The target is the twitching motility protein PilT from Salinisphaera.

Target sequence: MIIVDTNVIVAGLITHNPAAPTARLLDAVVSGQVRPLLSAALLDEYRAALLRPKIRKLHGLGEAQIDELLARIVHHAMWREPAASGSSAPDKGDNHLWDMLYAEPAATLVTGDLRLLDTPPFEARVVRVQDYDPDPH

Starting nanobody, numbered sequentially along its chain: EVQLVESGGGVVQPGGSLRLSCAASGSTFSEKYPAWYRQAPGKQRELVALIKPSGSTDSADSVKGRFTISRVNAKDTVYLQMNSLRPEDTALYYCYMLNIGTGRIEHYWGQGTLVTVSS

This is the structural model for those sequences.
């Protein structure tokens, strides 16, 4: 089970290198080859980040195209709404990711945020995209 | 205006069954993601089950095998069949609909229907 942080989705969409680990993970998640955990909070965060003017300039997609991309992700995702864990992430805006990890302890959070990588809650698996192995078999 | 109206809540003994209904007006459930959530007194709202346009479902582990979400698109109605009810299933049950529409993501909530499981 995998949780894909917003910065990974953004990086995967804006990169010019289709072989980049972020681009390959985004393609896998959109196609359903990888089925991520997703919540309302994370979905709303994806949309907000992808539609920031600076980010839109980089990927060149409109709102309708972004909403179609997100609909493909939701279609394949495993939907979860974790209870608040009482644990605080390094940034309060990421508390919902900690809540998800507490609700799904077997999940792996894939992120480019060094603060999350350095301070995982309990024994949670928090890794960079290049270190993620979706299925060793 | 989109409205979701739940019905079918009530009082039932442990081991009993109930079927909740959610009717949509101002929208349809076709190509959308209806779900049931619940909130017990003093607890946070939690997902019970969600159904996708494909018919595949996600359910909370606590209700798996006992509760079944379904829909009849021709009636714009979503159901939650609740079997083998337990006291811990006592909660206010909410209908929810996620729509990823053109130009926005939409979240709609019903007002809730109360389910009480007690002897």
């Amino acid at each position: 089970m995998i949780i894909v942080d917003t910065n990974v989705i953004v990086a995967g969409l804006i990169t010019h290198n289709p072989a980049a680990p972020t681009a390959r993970l985004l393609d896998a998640v959109v196609s359903g080859q990888v089925r991520p955990l997703l919540s309302a909070a994370l979905l709303d965060e994806y949309r907000a980040a992808l539609l920031r003017p600076k980010i839109r300039k980089l990927h060149g997609l409109g709102e309708a195209q972004i909403d179609e991309l997100l609909a493909r992700i939701v279609h394949h995702a495993m939907w979860r709404e974790p209870a608040a864990s009482g644990s605080s992430a390094p940034d309060k805006g990421d508390n919902h990711l900690w809540d998800m990890l507490y609700a799904e302890p077997a999940a792996t959070l894939v992120t480019g945020d060094l603060r999350l990588l350095d301070t995982p809650p309990f024994e949670a698996r928090v890794v960079r995209v290049q270190d993620y192995d979706p299925d060793p078999h | 205006e989109v409205q979701l109206v739940e019905s079918g809540g009530g009082v039932v003994q442990p081991g009993g069954s109930l079927r909740l209904s959610c009717a949509a007006s101002g929208s349809t459930f076709s190509e959308k993601y209806p779900a049931w959530y619940r909130q017990a007194p003093g607890k946070q709202r939690e997902l019970v089950a969600l159904i996708k346009p494909s018919g595949s479902t996600d359910s909370a582990d606590s209700v798996k095998g006992r509760f079944t979400i379904s829909r009849v698109n021709a009636k714009d109605t979503v159901y939650l069949q609740m079997n083998s009810l337990r006291p811990e299933d006592t909660a206010l049950y909410y209908c929810y609909m996620l729509n990823i529409g053109t130009g926005r993501i939409e979240h709609y909530w019903g007002q809730g229907t109360l389910v009480t499981v007690s002897s």

All structures and binding outcomes described here are computed predictions, and none has been measured.

## Round 1: positions 33 and 105

With Tyr33→Phe/Ile105→Thr in the binder, predicted affinity rises sharply. In CDR1, Phe33 keeps the tyrosine's contact with target Val74 and also meets His75. In CDR3, Thr105 gives up the isoleucine's contact with target Leu43 but stays against Arg47, whose charge may suit a polar neighbour. Neither mutation can be credited alone, and both enter the baseline, the best design so far.

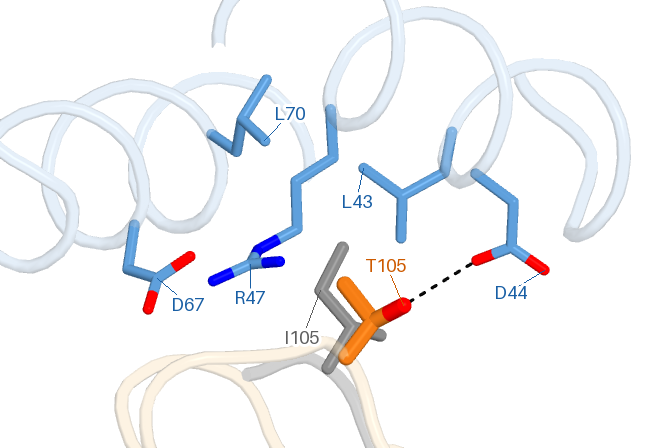
Ile105→Thr near target Leu43, Arg47 and Asp67, with the old side chain gray, the new one orange and target residues blue. The close-ups each come from a single predicted structure, whose polar contacts are dashed; the description keeps to bonds found in a majority of the models.

## Round 2: positions 101 and 104

Gly101→Arg/Arg104→Lys is predicted to be severely damaging. In the baseline, both CDR3 residues graze target Asp67, and the arginine also brushes target Arg47. Extra positive charge near an aspartate might seem attractive, but the variant has no reliably modelled binding mode, so contacts cannot explain the loss.

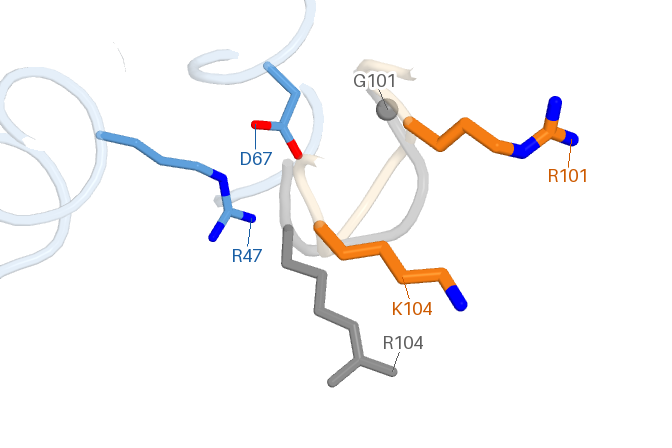
Gly101→Arg/Arg104→Lys beside target Arg47 and Asp67.

## Round 3: positions 54 and 103

After Ser54→His/Gly103→Asp, predicted affinity falls steeply. His54 in CDR2 rests against target His75, which serine only skims. In CDR3, Gly103 makes backbone hydrogen bonds to target Arg47 and Asp67; aspartate keeps only the first and lies near target Glu63. The lost bond and the repulsion between acids plausibly outweigh the added packing.

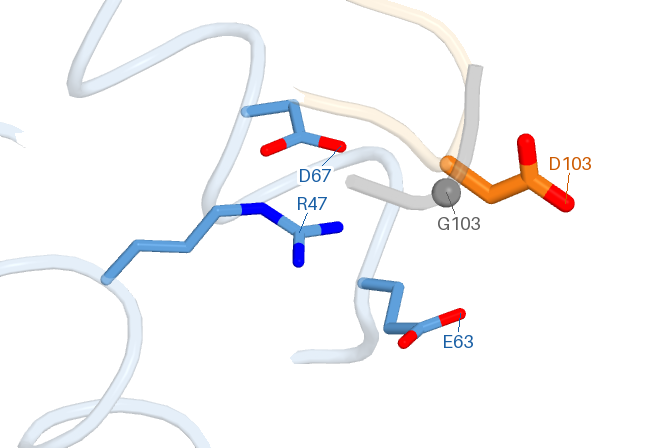
Gly103→Asp among target Arg47, Glu63 and Asp67.

## Round 4: positions 54 and 98

Ser54→Asp/Leu98→Gly is predicted to diminish binding greatly, and the variant's placement is uncertain. Ser54 has little contact to lose, whereas Leu98 in CDR3 lies against target Leu43 and Trp79. Removing that hydrophobic side chain is the likelier cause, although it is not tested alone.

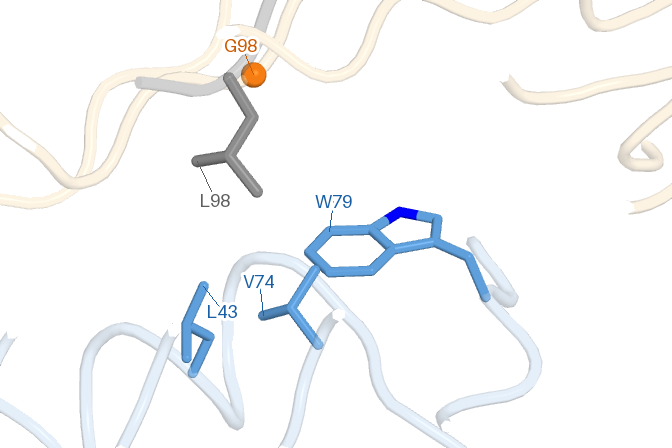
Leu98→Gly opposite target Leu43, Val74 and Trp79.

## Round 5: positions 33 and 101

With Phe33→Val/Gly101→Thr, predicted affinity decreases markedly. No dependable complex emerges. Valine may be too short to replace the ring on target Val74 and His75, while a branched threonine may constrain CDR3 near target Asp67.

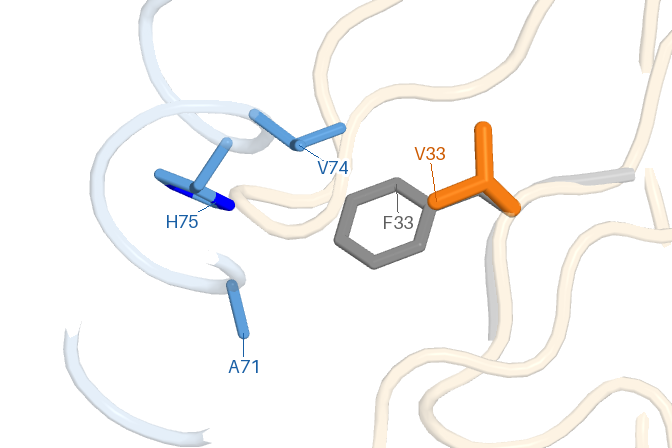
Phe33→Val overlaid on the baseline pose, with target Ala71, Val74 and His75.

## Round 6: positions 99 and 102

Asn99→Gln/Thr102→Gly is predicted to be advantageous, and both mutations join the baseline. Binder position 99 has no persistent target contact before or after, and position 102 only brushes target Asp67 in either form. The contacts do not explain the gain, which might come from the shape of CDR3 itself.

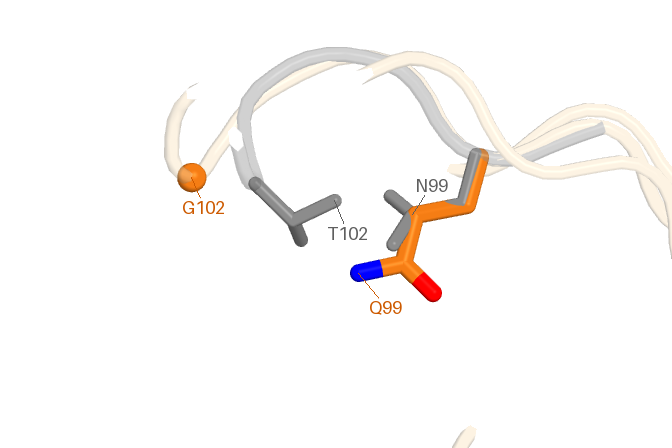
Asn99→Gln/Thr102→Gly, with no target residue near enough to draw.

## Round 7: position 101

Gly101→Ile makes predicted affinity fall sharply, leaving no trustworthy pose. Although this glycine scarcely meets target Asp67, replacing it is enough to cause the loss. The loop may need a backbone conformation that glycine adopts more easily than other residues.

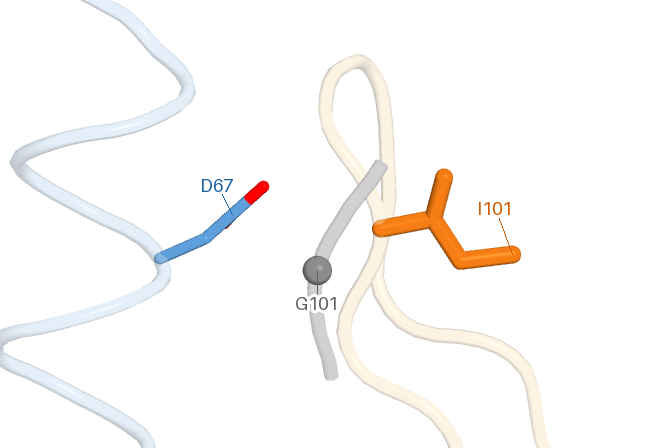
Gly101→Ile next to target Asp67.

## Round 8: positions 96 and 104

Tyr96→Asp/Arg104→Gln is predicted to be highly damaging. In the baseline, Tyr96 lightly contacts target Trp79, and the Arg104 backbone hydrogen-bonds to target Asp67. Both mutations make CDR3 more negative, which may be unfavorable against a site with several acids, but the variant's geometry is unresolved.

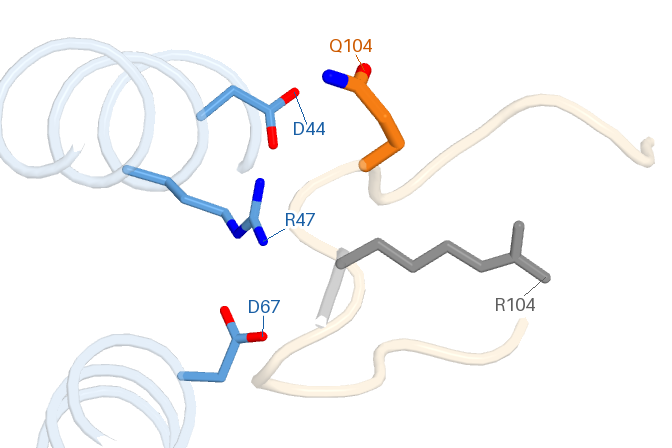
Arg104→Gln superimposed on the baseline pose, near target Asp44, Arg47 and Asp67.

## Round 9: positions 58 and 103

For Asp58→Glu/Gly103→Phe, predicted affinity decreases greatly, with no clear bound arrangement. Asp58 in CDR2 lies against target Met78 and hydrogen-bonds to the backbone of Trp79, a fit that a longer acid may upset. Phenylalanine could also crowd the CDR3 segment that bonds to target Arg47 and Asp67.

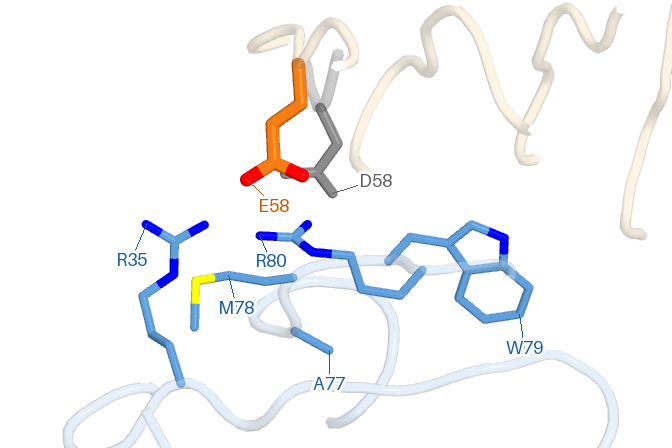
Asp58→Glu laid over the baseline pose, beside target Met78, Trp79 and Arg80.

## Round 10: positions 96 and 100

Tyr96→Ala/Ile100→Phe is predicted to diminish binding severely. The binder's Ile100 sits along a target helix, touching Asp67, Leu70, Ala71 and Val74. A rigid ring may fit there poorly, and removing Tyr96 may weaken the base of CDR3. Without a reliable model of the variant, both explanations remain open.

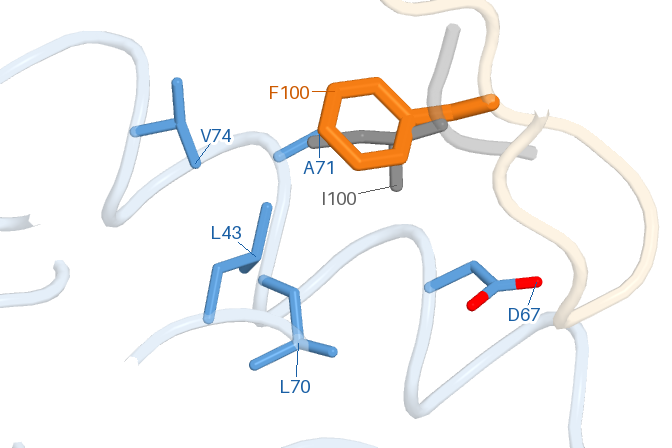
Ile100→Phe overlaid on the baseline pose, against target Asp67, Leu70, Ala71 and Val74.

## Round 11: position 31

Glu31→His is predicted to boost binding strongly and is carried into the baseline. The CDR1 glutamate has no lasting target contact, whereas histidine hydrogen-bonds to target Glu68 and rests on Ala71. The binder's framework Tyr37 also gains a hydrogen bond to target Glu81. Exchanging an acid for a hydrogen-bond donor probably suits the acidic stretch of the target helix.

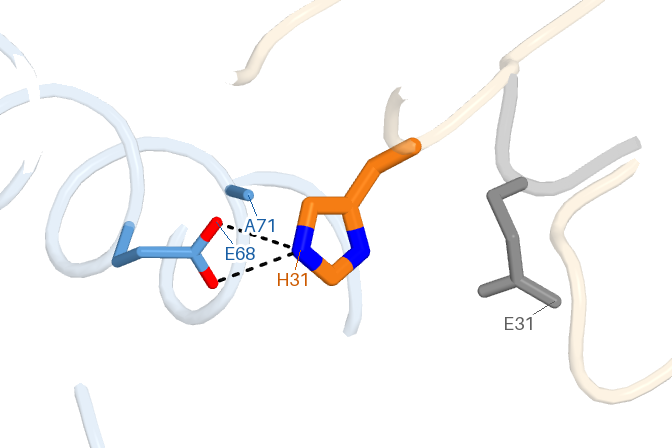
Glu31→His with target Glu68 and Ala71.

## Round 12: position 33

With Phe33→Trp, predicted affinity falls steeply. The larger ring keeps target Val74 but trades His75 for Ala71. Elsewhere, binder Leu98 loses its contact with target Val74, and binder Thr105 its hydrogen bond to target Asp67. The extra bulk appears to disturb the fit of CDR3 as well as the local packing.

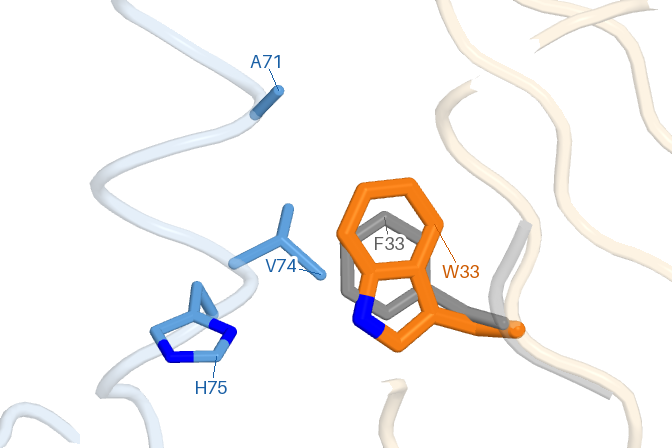
Phe33→Trp against target Ala71, Val74 and His75.

## Round 13: positions 103 and 104

Under Gly103→Arg/Arg104→Lys, predicted affinity decreases. The backbone hydrogen bonds to target Arg47 and Asp67 persist, and the new arginine adds packing against target Glu63 and Ala64. These contacts do not account for the decline; lost loop flexibility is one possibility.

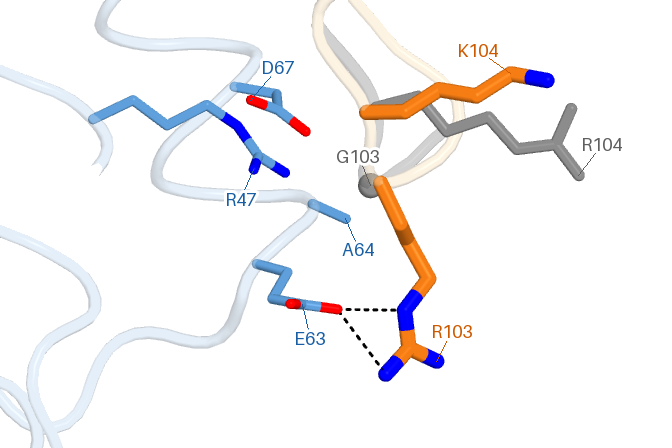
Gly103→Arg/Arg104→Lys near target Arg47, Glu63, Ala64 and Asp67.

## Round 14: position 101

Gly101→Tyr is predicted to be very damaging. Tyrosine, like glycine, only grazes target Asp67, but its neighbours in CDR3 change partners. Ile100 exchanges target Val74 for Leu70, and the backbone bond to target Asp67 passes from Arg104 to Gly102. Binder Thr105 meets target Leu43 but loses its hydrogen bond to Arg47. This suggests that Gly101 matters through the loop shape it permits.

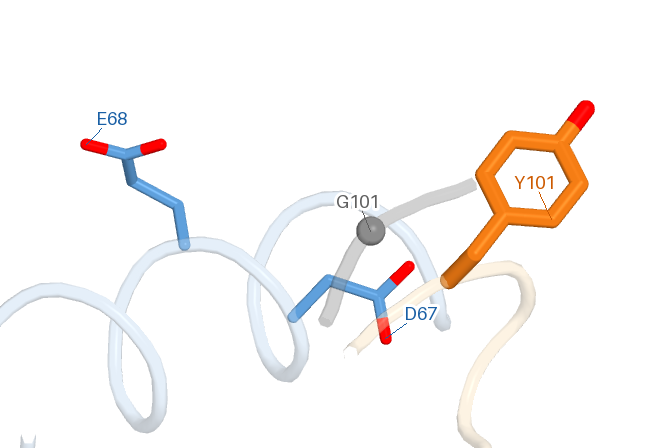
Gly101→Tyr beside target Asp67 and Glu68.

## Round 15: position 58

Asp58→Gly is predicted to diminish binding greatly, and the binder can no longer be placed with confidence. The mutation removes a side chain that lies against target Met78 and Trp79 and hydrogen-bonds to the latter's backbone. Because nothing else is mutated, the result points to Asp58 as an anchor for CDR2.

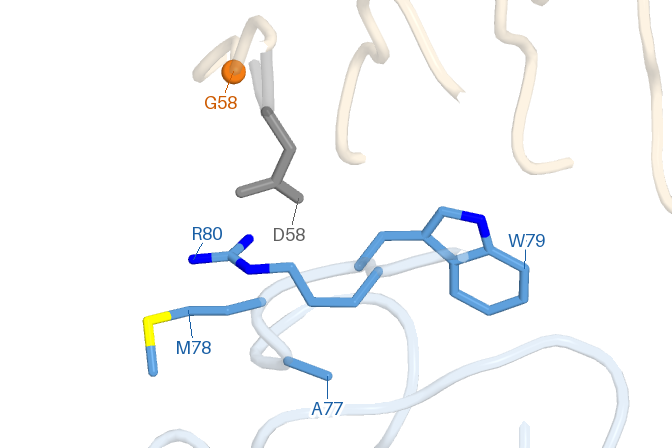
Asp58→Gly superimposed on the baseline pose, with target Ala77, Met78, Trp79 and Arg80.

## Round 16: positions 33 and 53

After Phe33→Tyr/Pro53→Tyr, predicted affinity decreases sharply and the complex is poorly defined. The first mutation restores the starting hydroxyl to the ring that meets target Val74 and His75. The second replaces a proline that hardly contacts target His75 but may hold CDR2 in shape. Either could be responsible.

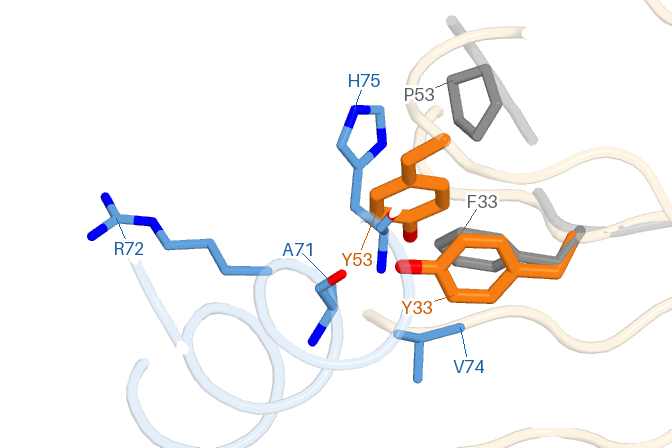
Phe33→Tyr/Pro53→Tyr laid over the baseline pose, near target Ala71, Arg72, Val74 and His75.

## Round 17: positions 58 and 107

Asp58→Val/His107→Phe is predicted to be strongly damaging, with no credible pose. In the baseline, Asp58 hydrogen-bonds to the backbone of target Trp79, and His107 in CDR3 to target Asp44. Neither nonpolar side chain can supply such a bond, which may explain the loss.

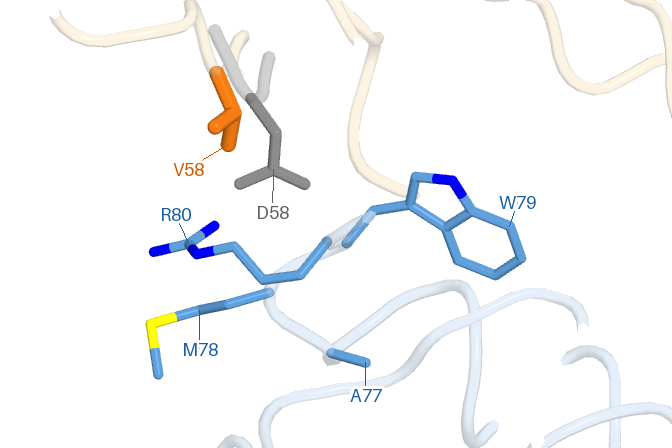
Asp58→Val overlaid on the baseline pose, beside target Met78 and Trp79.

## What the predictions favor

The best design carries Glu31→His/Tyr33→Phe/Asn99→Gln/Thr102→Gly/Ile105→Thr, from rounds 1, 6 and 11. Its predicted affinity is far above that of the start, and its interface is modelled with confidence.

Final sequence: EVQLVESGGGVVQPGGSLRLSCAASGSTFSHKFPAWYRQAPGKQRELVALIKPSGSTDSADSVKGRFTISRVNAKDTVYLQMNSLRPEDTALYYCYMLQIGGGRTEHYWGQGTLVTVSS

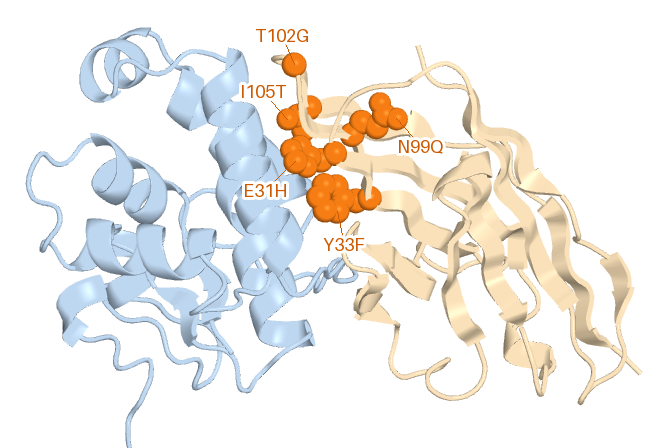
The final complex, with the target pale blue, the binder pale orange and side chains that differ from the start as orange spheres.

The predictions favor closely sized hydrophobic side chains at the centre of the site. Binder Phe33, Leu98 and Ile100 converge on target Val74, while binder Leu47, Leu50 and Leu98 cover target Trp79.

Around this patch they favor hydrogen-bonding partners. Binder His31 pairs with target Glu68, Asp58 with the target Trp79 backbone, Thr105 with target Arg47 and Asp67, and His107 with target Asp44. Framework Tyr37 and Gln44 bond to the target loop running from Trp79 to Ala84. In CDR3, glycines at 101 to 103 appear to help the backbone reach target Arg47 and Asp67.

Single mutations give the firmest support to binder His31, Asp58 and Gly101, and to phenylalanine over tryptophan at 33. Paired mutations argue more tentatively against shrinking Leu98, enlarging Ile100, replacing Tyr96, Gly103 or Arg104, making position 107 nonpolar, or placing an acid near target Glu63.